# Nanobody design against a Thermoprotei lipoate--protein ligase

Target, lipoate--protein ligase from Thermoprotei (possibly a single domain): MVKCSSIRRLSGGKTVKVDLEVFDEEIKEIVISGDFFLYPEEYIHTIESELRGRKISEVTKILNTFKDRVEVVGASIEEFAEAISDAYNSCVSG

Starting nanobody, numbered sequentially like the target: QVQLQESGGGLVQAGGSLRLSCAASGSISSNALMGWYRQAPGKQREFVAISDGVKTIYAGSVKGRFTISRDNAKNTVYLQMNSLEPEDTAVYYCNVKQDFGRYWGQGTQVTVSA

In silico complex, binder last:
């Protein structure tokens, strides 16, 4: 079980933080937070839930299914994927 | 540290209009998320409108009737509420989100009578 965290500064000056727990490249727990607004607001928990139990390699594919299901201010679905990749890479092998 | 003070609430008849203001103290980025939530008696607080100065989102129940705007020079966000309905009756809260902080005002009462 490895705990990883990243803070990514976005191009618009806003920030996304990812707190990640992984085992065998599988997401065991994830929290996505930061200076963004996601609508419907409860969908941040839905995104986190759909990522639990998945391999890191599946993150982009799963997140892309949300592009037509949520609206985001201050960040993007692509930036969430990048922030998750940053968190994983920062605490496993470089 | 951001402190928020709402104003402009009151009693209005259905079909009427009100303009809410929220003055922020402290340092507010020009791209901070500033918005409005509301809470009716016995209900959970619900989203109304939010903007970061580039993109704006409205809750479906207020879209077309409410308009959020901001004056960065005054650190103030506004909510213009038109075509008010009794169901809009609630305490309206200003919200600012920046630097991993989420800040709330104390609220202003809006009451819409039939």
């Amino acid at each position: 079980m490895v705990k990883c965290s990243s803070i990514r500064r976005l191009s618009g000056g806003k920030t996304v933080k990812v707190d990640l727990e992984v085992f065998d490249e599988e997401i065991k727990e994830i929290v996505i937070s930061g200076d963004f607004f996601l609508y419907p607001e409860e969908y941040i928990h839905t995104i986190e839930s759909e990522l639990r139990g998945r391999k890191i390699s599946e993150v982009t594919k799963i997140l892309n299914t949300f592009k037509d299901r949520v609206e985001v201010v201050g960040a993007s679905i692509e930036e969430f994927a990048e922030a998750i990749s940053d968190a994983y890479n920062s605490c496993v092998s470089g | 540290q951001v402190q928020l003070q709402e104003s402009g609430g009151g009693l209005v008849q259905a079909g009427g209009s009100l303009r809410l203001s929220c003055a922020a103290s402290g340092s507010i980025s020009s791209n901070a998320l500033m918005g409005w939530y509301r809470q009716a008696p016995g209900k959970q607080r619900e989203f109304v409108a939010i903007s970061d100065g580039v993109k704006t989102i409205y809750a479906g129940s207020v879209k077309g009737r409410f308009t959020i705007s901001r004056d960065n020079a005054k650190n103030t966000v506004y909510l213009q509420m038109n075509s008010l309905e009794p169901e809009d009756t609630a305490v309206y809260y200003c919200n600012v989100k920046q630097d991993f902080g989420r800040y709330w005002g104390q609220g202003t009462q809006v009451t819409v009578s039939a």

Every structure and effect described here is a computed prediction, and none rests on a binding measurement.

## CDR2 and CDR3 at target Phe37 and Asp35

Mutant 1 is Ile57Leu + Asp99Tyr. In the starting nanobody, Ile57 of CDR2 rests against target Phe37, Tyr39, Glu71 and Val73, while Asp99 of CDR3 hydrogen-bonds through its backbone to target Asp35. Predicted binding is improved, and this mutant becomes the current lead. Leu57 touches the same residues, Tyr99 keeps the backbone bond, and binder Lys55 gains a salt bridge to target Glu71. Removing a negative charge beside target Asp35 probably helps, although neither change is tested alone.

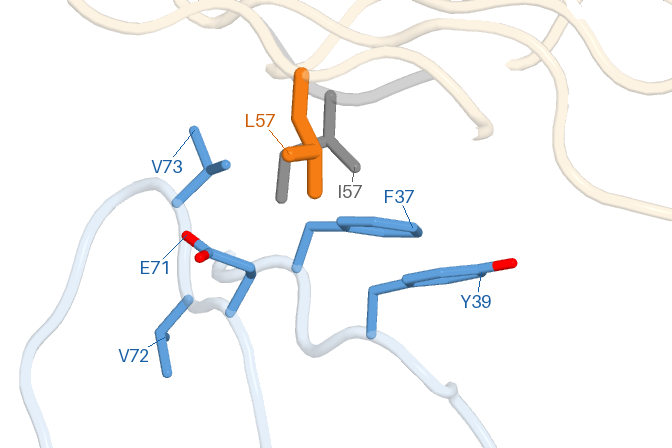
Ile57Leu beside target Phe37, Tyr39, Glu71 and Val73, with the old side chain gray, the new one orange and target residues blue. Each close-up shows one of several predicted models, with close polar atoms joined by dashes; only those that persist from model to model count as bonds in the text.

Mutant 2 adds Ala32Asn + Ile50Pro + Phe100Leu. Ala32 has no lasting partner, Ile50 leans on target Phe37, and Phe100 covers target Thr15, Lys17 and Gly34. Predicted affinity rises, so all three changes join the current lead. Pro50 stays on target Phe37, and Asn32 grazes target Gly12 and Lys14. Leu100 leaves target Lys17 but makes a backbone hydrogen bond to target Asp35, and binder Asp52 now bonds to the backbone of target Gly74. The smaller side chains at 50 and 100 may let the loops settle better.

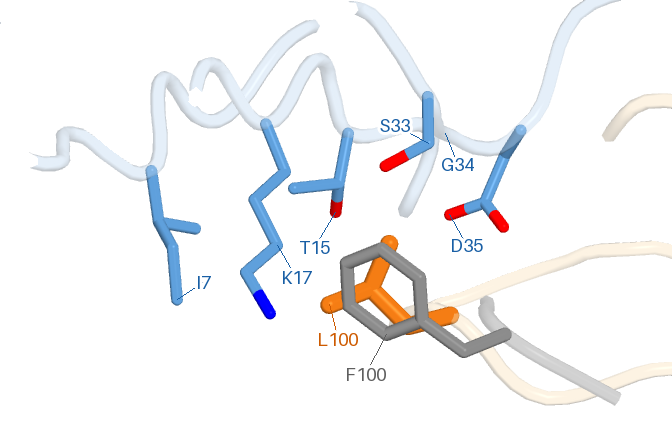
Phe100Leu among target Ile7, Thr15, Lys17, Gly34 and Asp35.

In mutant 3, Asn32Lys + Leu57Ser, the replaced asparagine brushes target Gly12 and Lys14, and the leucine lies against target Phe37, Tyr39 and Glu71. The modelled interaction gets much weaker, and no reliable binding arrangement emerges. Serine is probably too small and polar to cover the two aromatic rings, and Lys32 may be repelled by target Lys14.

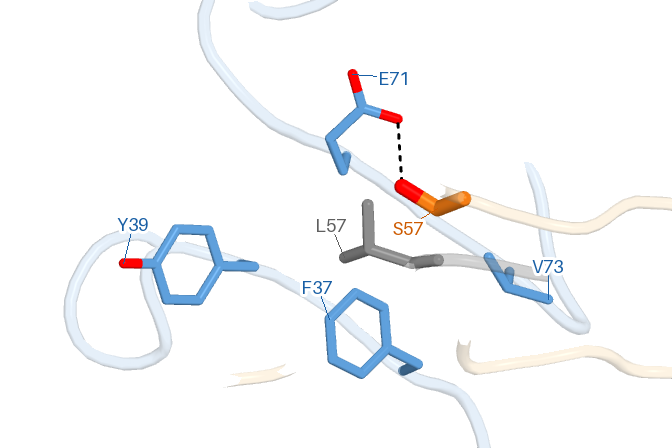
Leu57Ser facing target Phe37, Tyr39, Glu71 and Val73.

Mutant 4, Pro50Asp + Leu100Tyr, replaces the proline on target Phe37 and the leucine that meets target Thr15, Gly34 and Asp35. The pair is predicted to be very harmful. The nanobody's placement is uncertain, so its new contacts are unknown. Burying a carboxylate against a phenyl ring would be costly, and tyrosine may be too bulky for the site of Leu100.

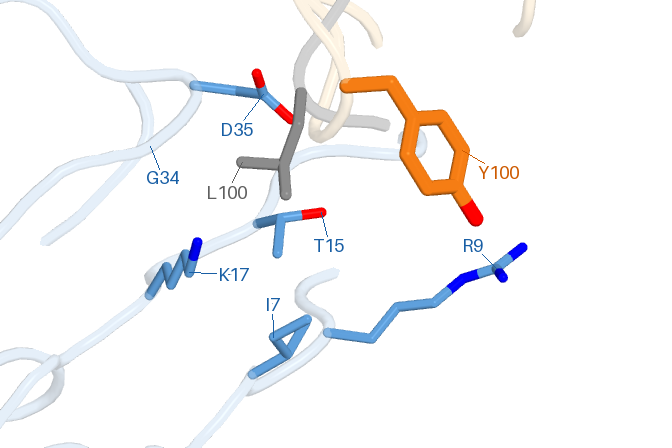
Leu100Tyr, laid onto the current lead's pose, near target Ile7, Arg9, Thr15, Lys17 and Asp35.

## CDR2 along target Glu71 to Val73

Mutant 5 combines Ser51Phe + Lys55Leu + Leu100Asn. Ser51 just reaches target Val73, and Leu100 sits at target Thr15, Gly34 and Asp35. Lys55 forms a salt bridge with target Glu71, bonds to the backbone of target Val72 and lies along target Val73. Predicted affinity falls sharply. Phe51 and Asn100 find no consistent partner, and Leu55 only skims target Val73. Losing both the lysine's polar bonds and the nonpolar contact at 100 is a likely cause.

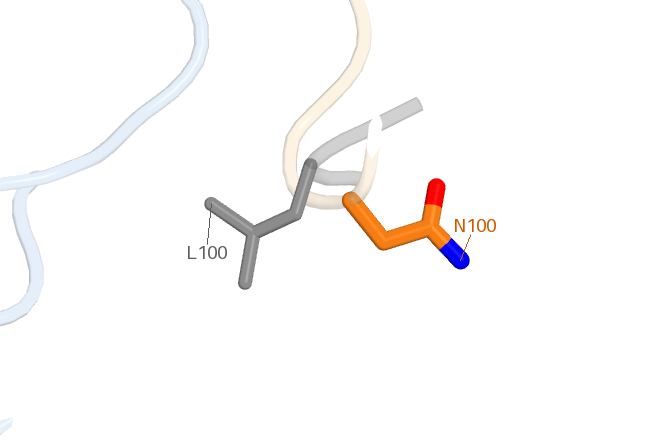
Leu100Asn, with the current lead laid onto the mutant's pose and no target residue drawn.

Mutant 6 is Ser30Arg + Ser51Asp + Lys55Leu. The serines lightly touch target Gly12 and Val73, respectively, and Lys55 holds target Glu71 to Val73. These changes are predicted to destabilize the complex greatly. Arg30 engages nothing, Asp51 and Leu55 only graze target Val73, and binder Leu57 loses target Tyr39. Lys55Leu is shared with mutant 5, which suggests that the lysine's bonds matter, though it never appears alone.

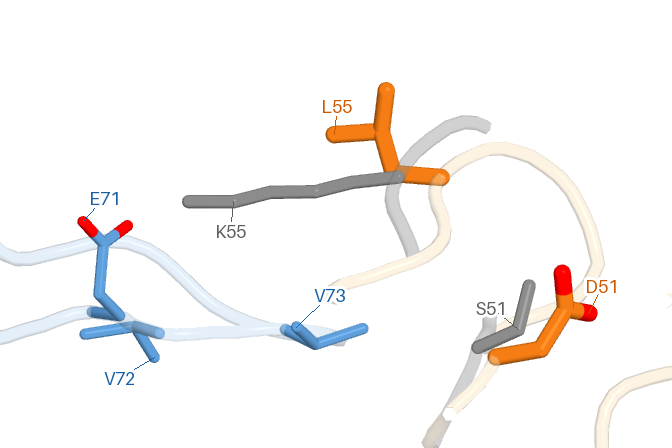
Lys55Leu and Ser51Asp alongside target Glu71, Val72 and Val73.

## CDR3 between target Gly13 and Asp35

Mutant 7 carries Tyr99Gly + Leu100Phe. In the current lead, Tyr99 rests on target Arg9 and Gly13 and bonds through its backbone to target Gly13 and Asp35. Leu100 touches target Thr15 and Gly34 and also bonds to Asp35. Predicted binding is reduced. Gly99 retains only the bond to target Asp35, while Phe100 reaches further, to target Ile7 and Lys17, but loses its own backbone bond. The broader ring apparently cannot make up for the lost contacts.

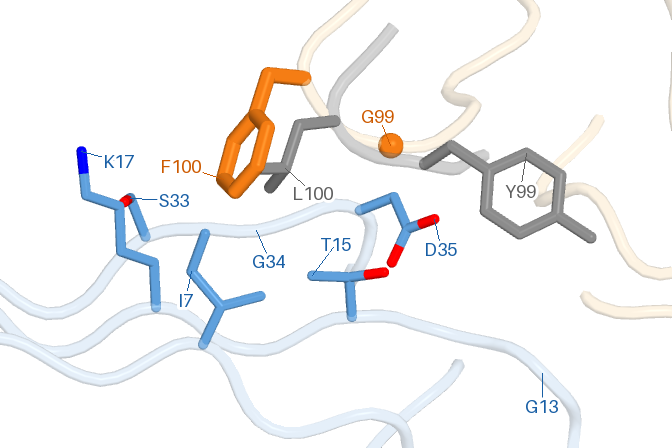
Leu100Phe and Tyr99Gly with target Ile7, Gly13, Thr15, Lys17 and Asp35.

Mutant 8, Ser30Gly + Lys55Arg + Tyr99Leu, alters the serine near target Gly12, the lysine paired with target Glu71 and the tyrosine on target Arg9 and Gly13. The modelled interaction becomes far weaker, leaving no trustworthy structure of the complex. Arginine keeps the charge but may not fit the lysine's bonding geometry, and leucine lacks the tyrosine's flat ring. The three effects cannot be separated.

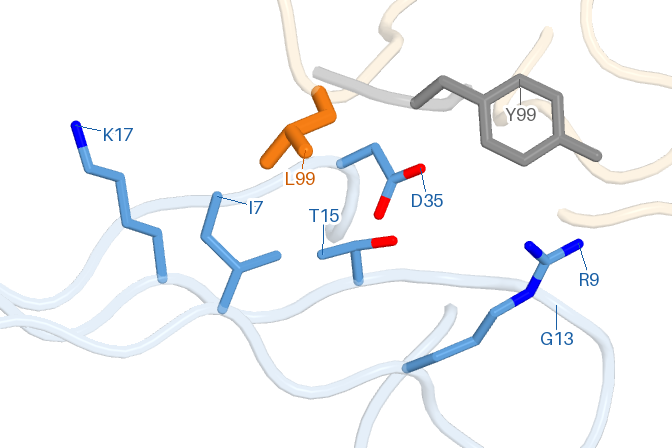
Tyr99Leu near target Arg9, Gly13, Thr15 and Asp35.

## The central patch at target Lys14, Phe36 and Val73

Mutant 9 is Ser30Tyr + Leu33Met + Lys97His. Ser30 brushes target Gly12, Leu33 nestles against target Phe36 and Val73, and Lys97 lies against target Asp35. The set is predicted to be harmless but brings no clear gain, so it is not carried forward. Tyr30 and His97 keep their predecessors' contacts, as does Met33, which adds target Lys14. Methionine seems a reasonable nonpolar substitute for leucine, and position 30 is probably peripheral enough to accept a ring.

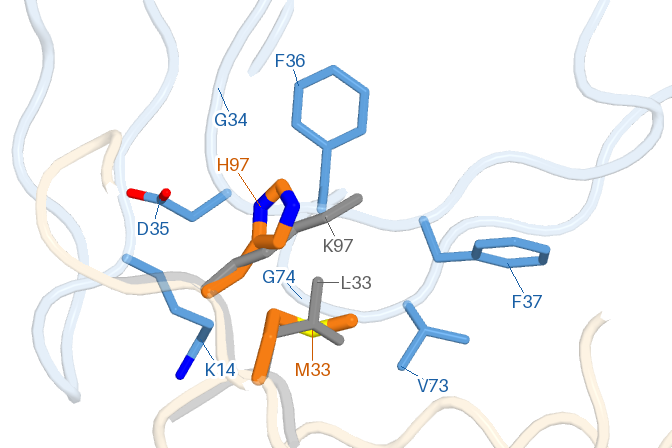
Leu33Met and Lys97His with target Lys14, Asp35, Phe36 and Val73.

Mutant 10 makes three changes in CDR1, Ser30Trp + Asn32Lys + Leu33Gln. Ser30 and Asn32 skirt target Gly12, Asn32 also nears target Lys14, and Leu33 contacts target Phe36 and Val73. Predicted binding is greatly reduced, and the nanobody cannot be placed reliably. Glutamine would put a polar amide in a nonpolar patch, and Lys32, as in mutant 3, may sit badly near target Lys14.

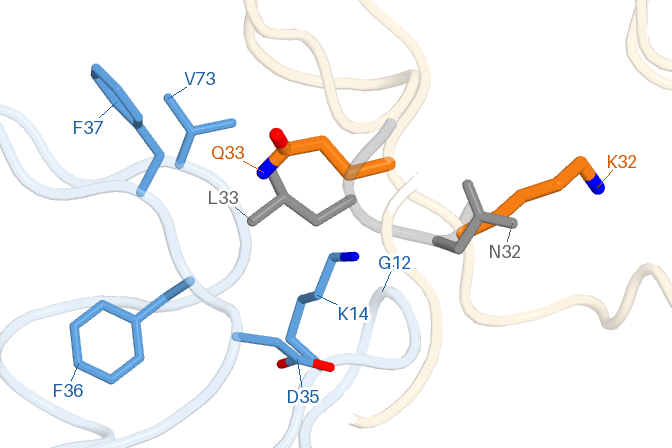
Leu33Gln and Asn32Lys opposite target Gly12, Lys14, Phe36 and Val73.

Mutant 11 is Leu33Val + Asp52Tyr. Leu33 covers target Phe36 and Val73, while Asp52 fits among target Lys14, Val73 and Gly74 and bonds to the glycine's backbone. Predicted affinity falls steeply, with no dependable model of the new contacts. Tyrosine may crowd a site suited to a small acid, and valine may be too short to fill the leucine's place.

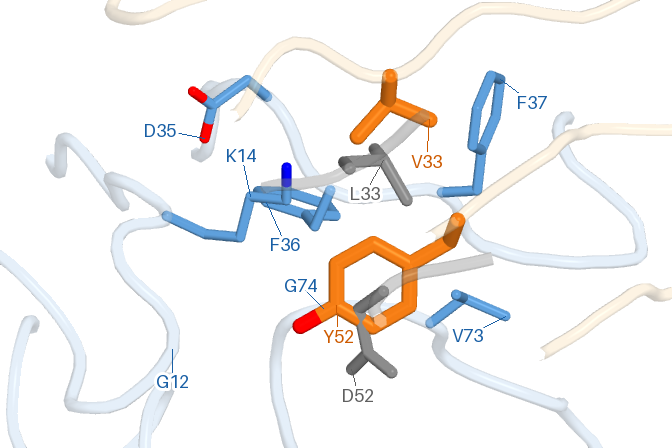
Asp52Tyr and Leu33Val with target Lys14, Phe36, Val73 and Gly74.

## The aromatic patch at target Phe37 and Tyr39

Mutant 12, Pro50Ile + Tyr99Gly + Leu100Phe, replaces the residues on target Phe37, on target Arg9 and Gly13, and on target Thr15 and Gly34, respectively. It is predicted to be strongly harmful. Ile50 still meets target Phe37, Gly99 bonds to target Asp35 but loses target Gly13, and Phe100 lacks the leucine's backbone bond. Only Pro50Ile separates this from the milder loss in mutant 7, so proline appears preferable in this setting, perhaps because it shapes CDR2.

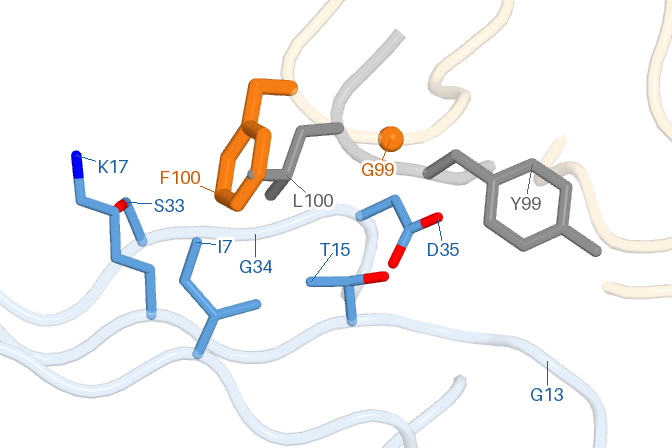
Leu100Phe and Tyr99Gly beside target Gly13, Thr15, Lys17, Gly34 and Asp35.

Mutant 13 pairs Asn31Tyr + Leu57Arg. The backbone of Asn31 bonds to target Lys14, and Leu57 sits on target Phe37, Tyr39 and Glu71. The changes are predicted to destabilize the complex severely. Arg57 keeps those neighbours and even adds a salt bridge to target Glu71. However, Tyr31 trades its backbone bond for contact with target Gly12, and binder Tyr99 lets go of target Gly13. Those losses, or the cost of a charge on the aromatic patch, may outweigh the new bridge.

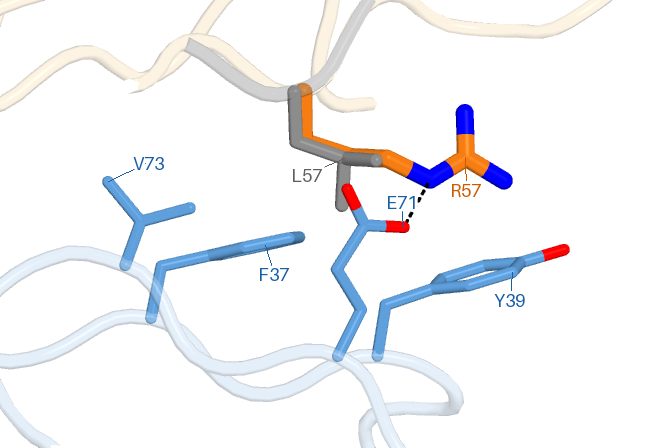
Leu57Arg against target Phe37, Tyr39, Glu71 and Val73.

In mutant 14, Ser30Tyr + Pro50Thr + Lys97Asp, the old residues graze target Gly12, rest on target Phe37 and adjoin target Asp35, respectively. The modelled interaction gets much weaker, and its geometry is unresolved. Tyr30 is tolerated in mutant 9, so suspicion falls on the other two changes. Asp97 would face a like charge at target Asp35, and threonine exchanges the rigid proline ring for a more polar side chain.

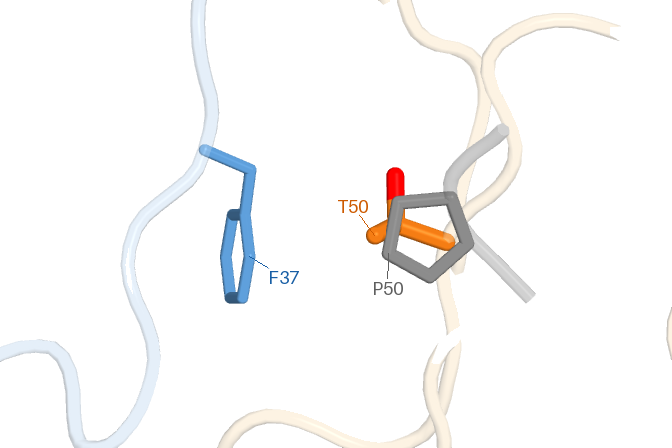
Pro50Thr next to target Phe37.

## CDR1 at target Gly12 and Gly13

Mutant 15 is Ser29Arg + Gly101Asn. Ser29 lies against target Gly12, and Gly101 makes glancing contact with target Asp35. Predicted affinity falls. Arg29 only skims target Gly12 and Gly13, and Asn101 remains marginal. Binder Asp52 gains a salt bridge to target Lys14, but the backbone bonds from Asn31 to target Lys14 and from Tyr99 to target Gly13 disappear. The larger side chains may nudge the nanobody out of register with this glycine loop.

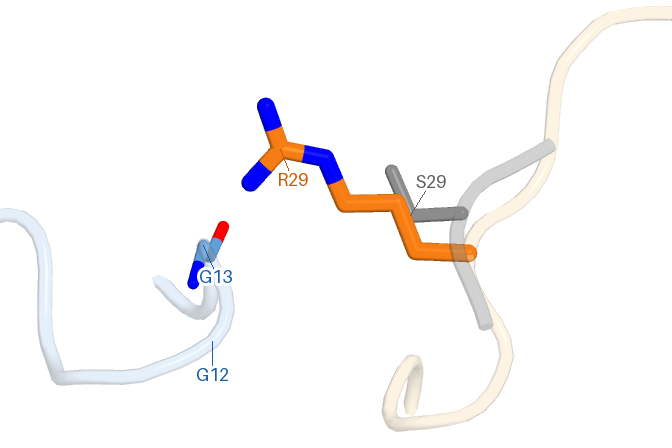
Ser29Arg at target Gly12 and Gly13.

Mutant 16 is Ser29Pro + Ser30Gln + Arg102His. Ser29 rests on target Gly12, Ser30 just reaches it, and Arg102 has no regular partner. The combination is predicted to be helpful and becomes the current lead. Pro29 spans target Gly12 and Gly13, Gln30 stays peripheral, and His102 remains unengaged. Binder Lys97 gains a hydrogen bond to the backbone of target Phe36. A compact, rigid proline plausibly suits the exposed glycine backbone, although its share of the gain is not isolated.

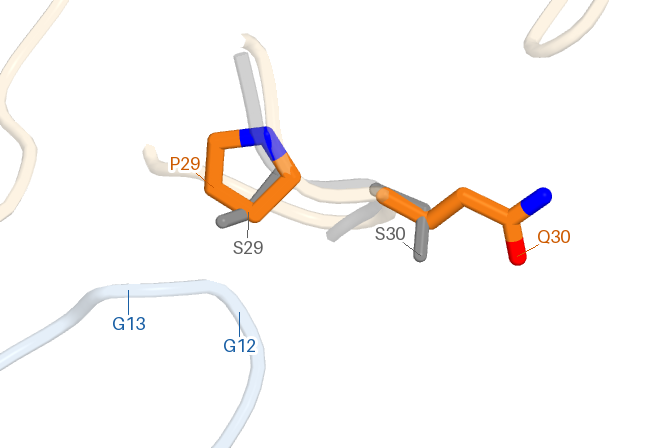
Ser29Pro and Ser30Gln beside target Gly12 and Gly13.

## Contacts around target Lys14, Asp35 and Glu71

Mutant 17 applies Asn31Asp + Asp52Glu + Tyr99Gln to this new lead. Asn31 bonds to target Lys14, Asp52 sits among target Lys14, Val73 and Gly74, and Tyr99 links target Gly13 and Asp35. Predicted binding is sharply reduced. Yet all three positions keep their hydrogen bonds, and Glu52 forms a salt bridge with target Lys14. Binder positions 52 and 55 lose target Val73, and Lys97 loses its bond to target Phe36, but the contacts do not readily explain so large a drop.

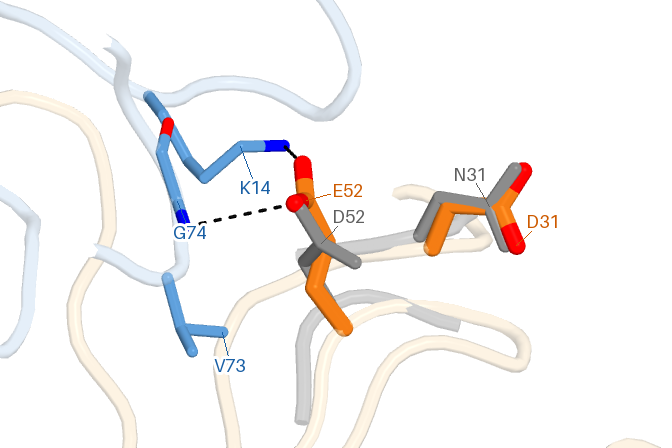
Asp52Glu and Asn31Asp around target Lys14, Val73 and Gly74.

Mutant 18 is Lys55Trp + Leu57Lys + Lys97Tyr. Lys55 holds target Glu71 to Val73, Leu57 covers target Phe37, Tyr39 and Glu71, and Lys97 meets target Asp35 and Phe36. The trio is predicted to be highly harmful, and no credible bound arrangement is found. Tryptophan cannot form the salt bridge and Lys57 puts a charge on the aromatic patch, either of which could contribute.

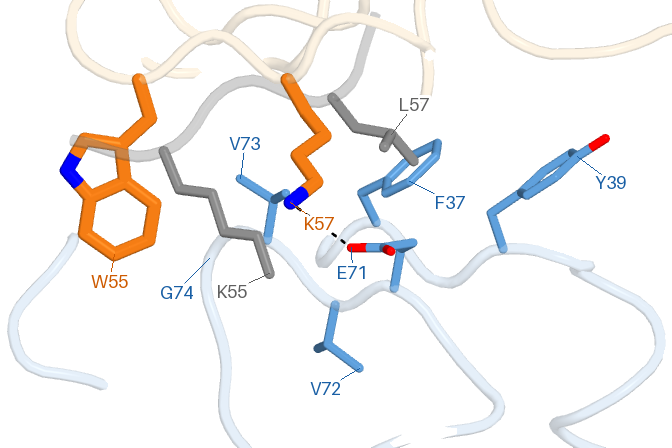
Leu57Lys and Lys55Trp with target Phe37, Tyr39 and Glu71 to Gly74.

Mutant 19, Pro29Ser + Asn32Ala + Tyr99Gly, changes residues around the target's glycine loop. Pro29 covers target Gly12 and Gly13, Asn32 brushes target Gly12, and Tyr99 bonds to target Gly13 and Asp35. Predicted affinity falls a long way. Ser29 disengages, Ala32 grazes target Lys14, and Gly99 keeps only its bond to target Asp35. Binder Leu100 also loses target Thr15 and Asp35. Greater flexibility in both CDR1 and CDR3 may loosen their hold.

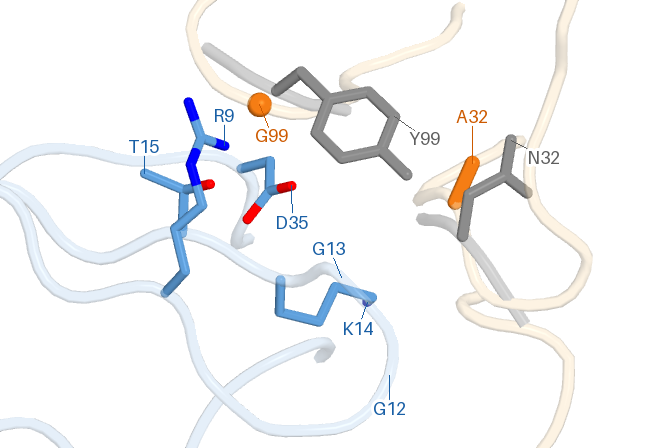
Tyr99Gly and Asn32Ala near target Arg9, Gly12, Gly13, Lys14 and Asp35.

## The whole interface

The best design overall is mutant 16, which also inherits the changes of mutants 1 and 2. It carries Ser29Pro + Ser30Gln + Ala32Asn + Ile50Pro + Ile57Leu + Asp99Tyr + Phe100Leu + Arg102His. Its predicted binding is greatly improved over the start, and its interface is modelled with confidence.

Final nanobody: QVQLQESGGGLVQAGGSLRLSCAASGSIPQNNLMGWYRQAPGKQREFVAPSDGVKTLYAGSVKGRFTISRDNAKNTVYLQMNSLEPEDTAVYYCNVKQYLGHYWGQGTQVTVSA

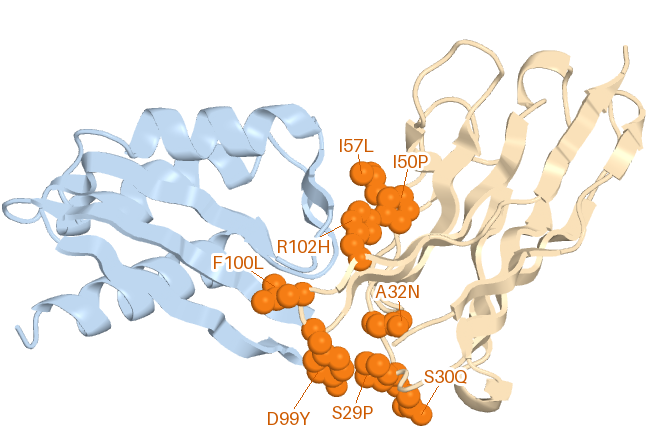
The final complex, with the target pale blue, the nanobody pale orange and side chains that differ from the start as orange spheres.

The predictions favor nonpolar cover for target Phe36, Phe37, Tyr39 and Val73. The binder supplies it with leucine or methionine at 33, proline at 50 and an aliphatic residue such as leucine at 57, supported by the unchanged framework residues Tyr37 and Phe47.

Around that core, they favor polar contacts that often involve backbone. Binder Asp52 bonds to target Gly74, Lys55 to target Glu71 and Val72, Asn31 to target Lys14, and Lys97 to target Phe36, although histidine appears tolerated at 97. Proline at 29 and tyrosine at 99 suit the target's glycine loop, and leucine at 100 touches target Ile7 and Thr15 while keeping its backbone bond to target Asp35. Binder positions 30 and 102 make little contact.

The predictions disfavor polar or charged side chains at binder positions 33, 50 and 57, acids near target Asp35, lysine at 32, glycine at 99, and the tested replacements of Asp52 and Lys55. Because the changes always come in groups, these preferences are inferences. Overall, they favor preserving nonpolar fit and backbone hydrogen bonds over adding a salt bridge at their expense.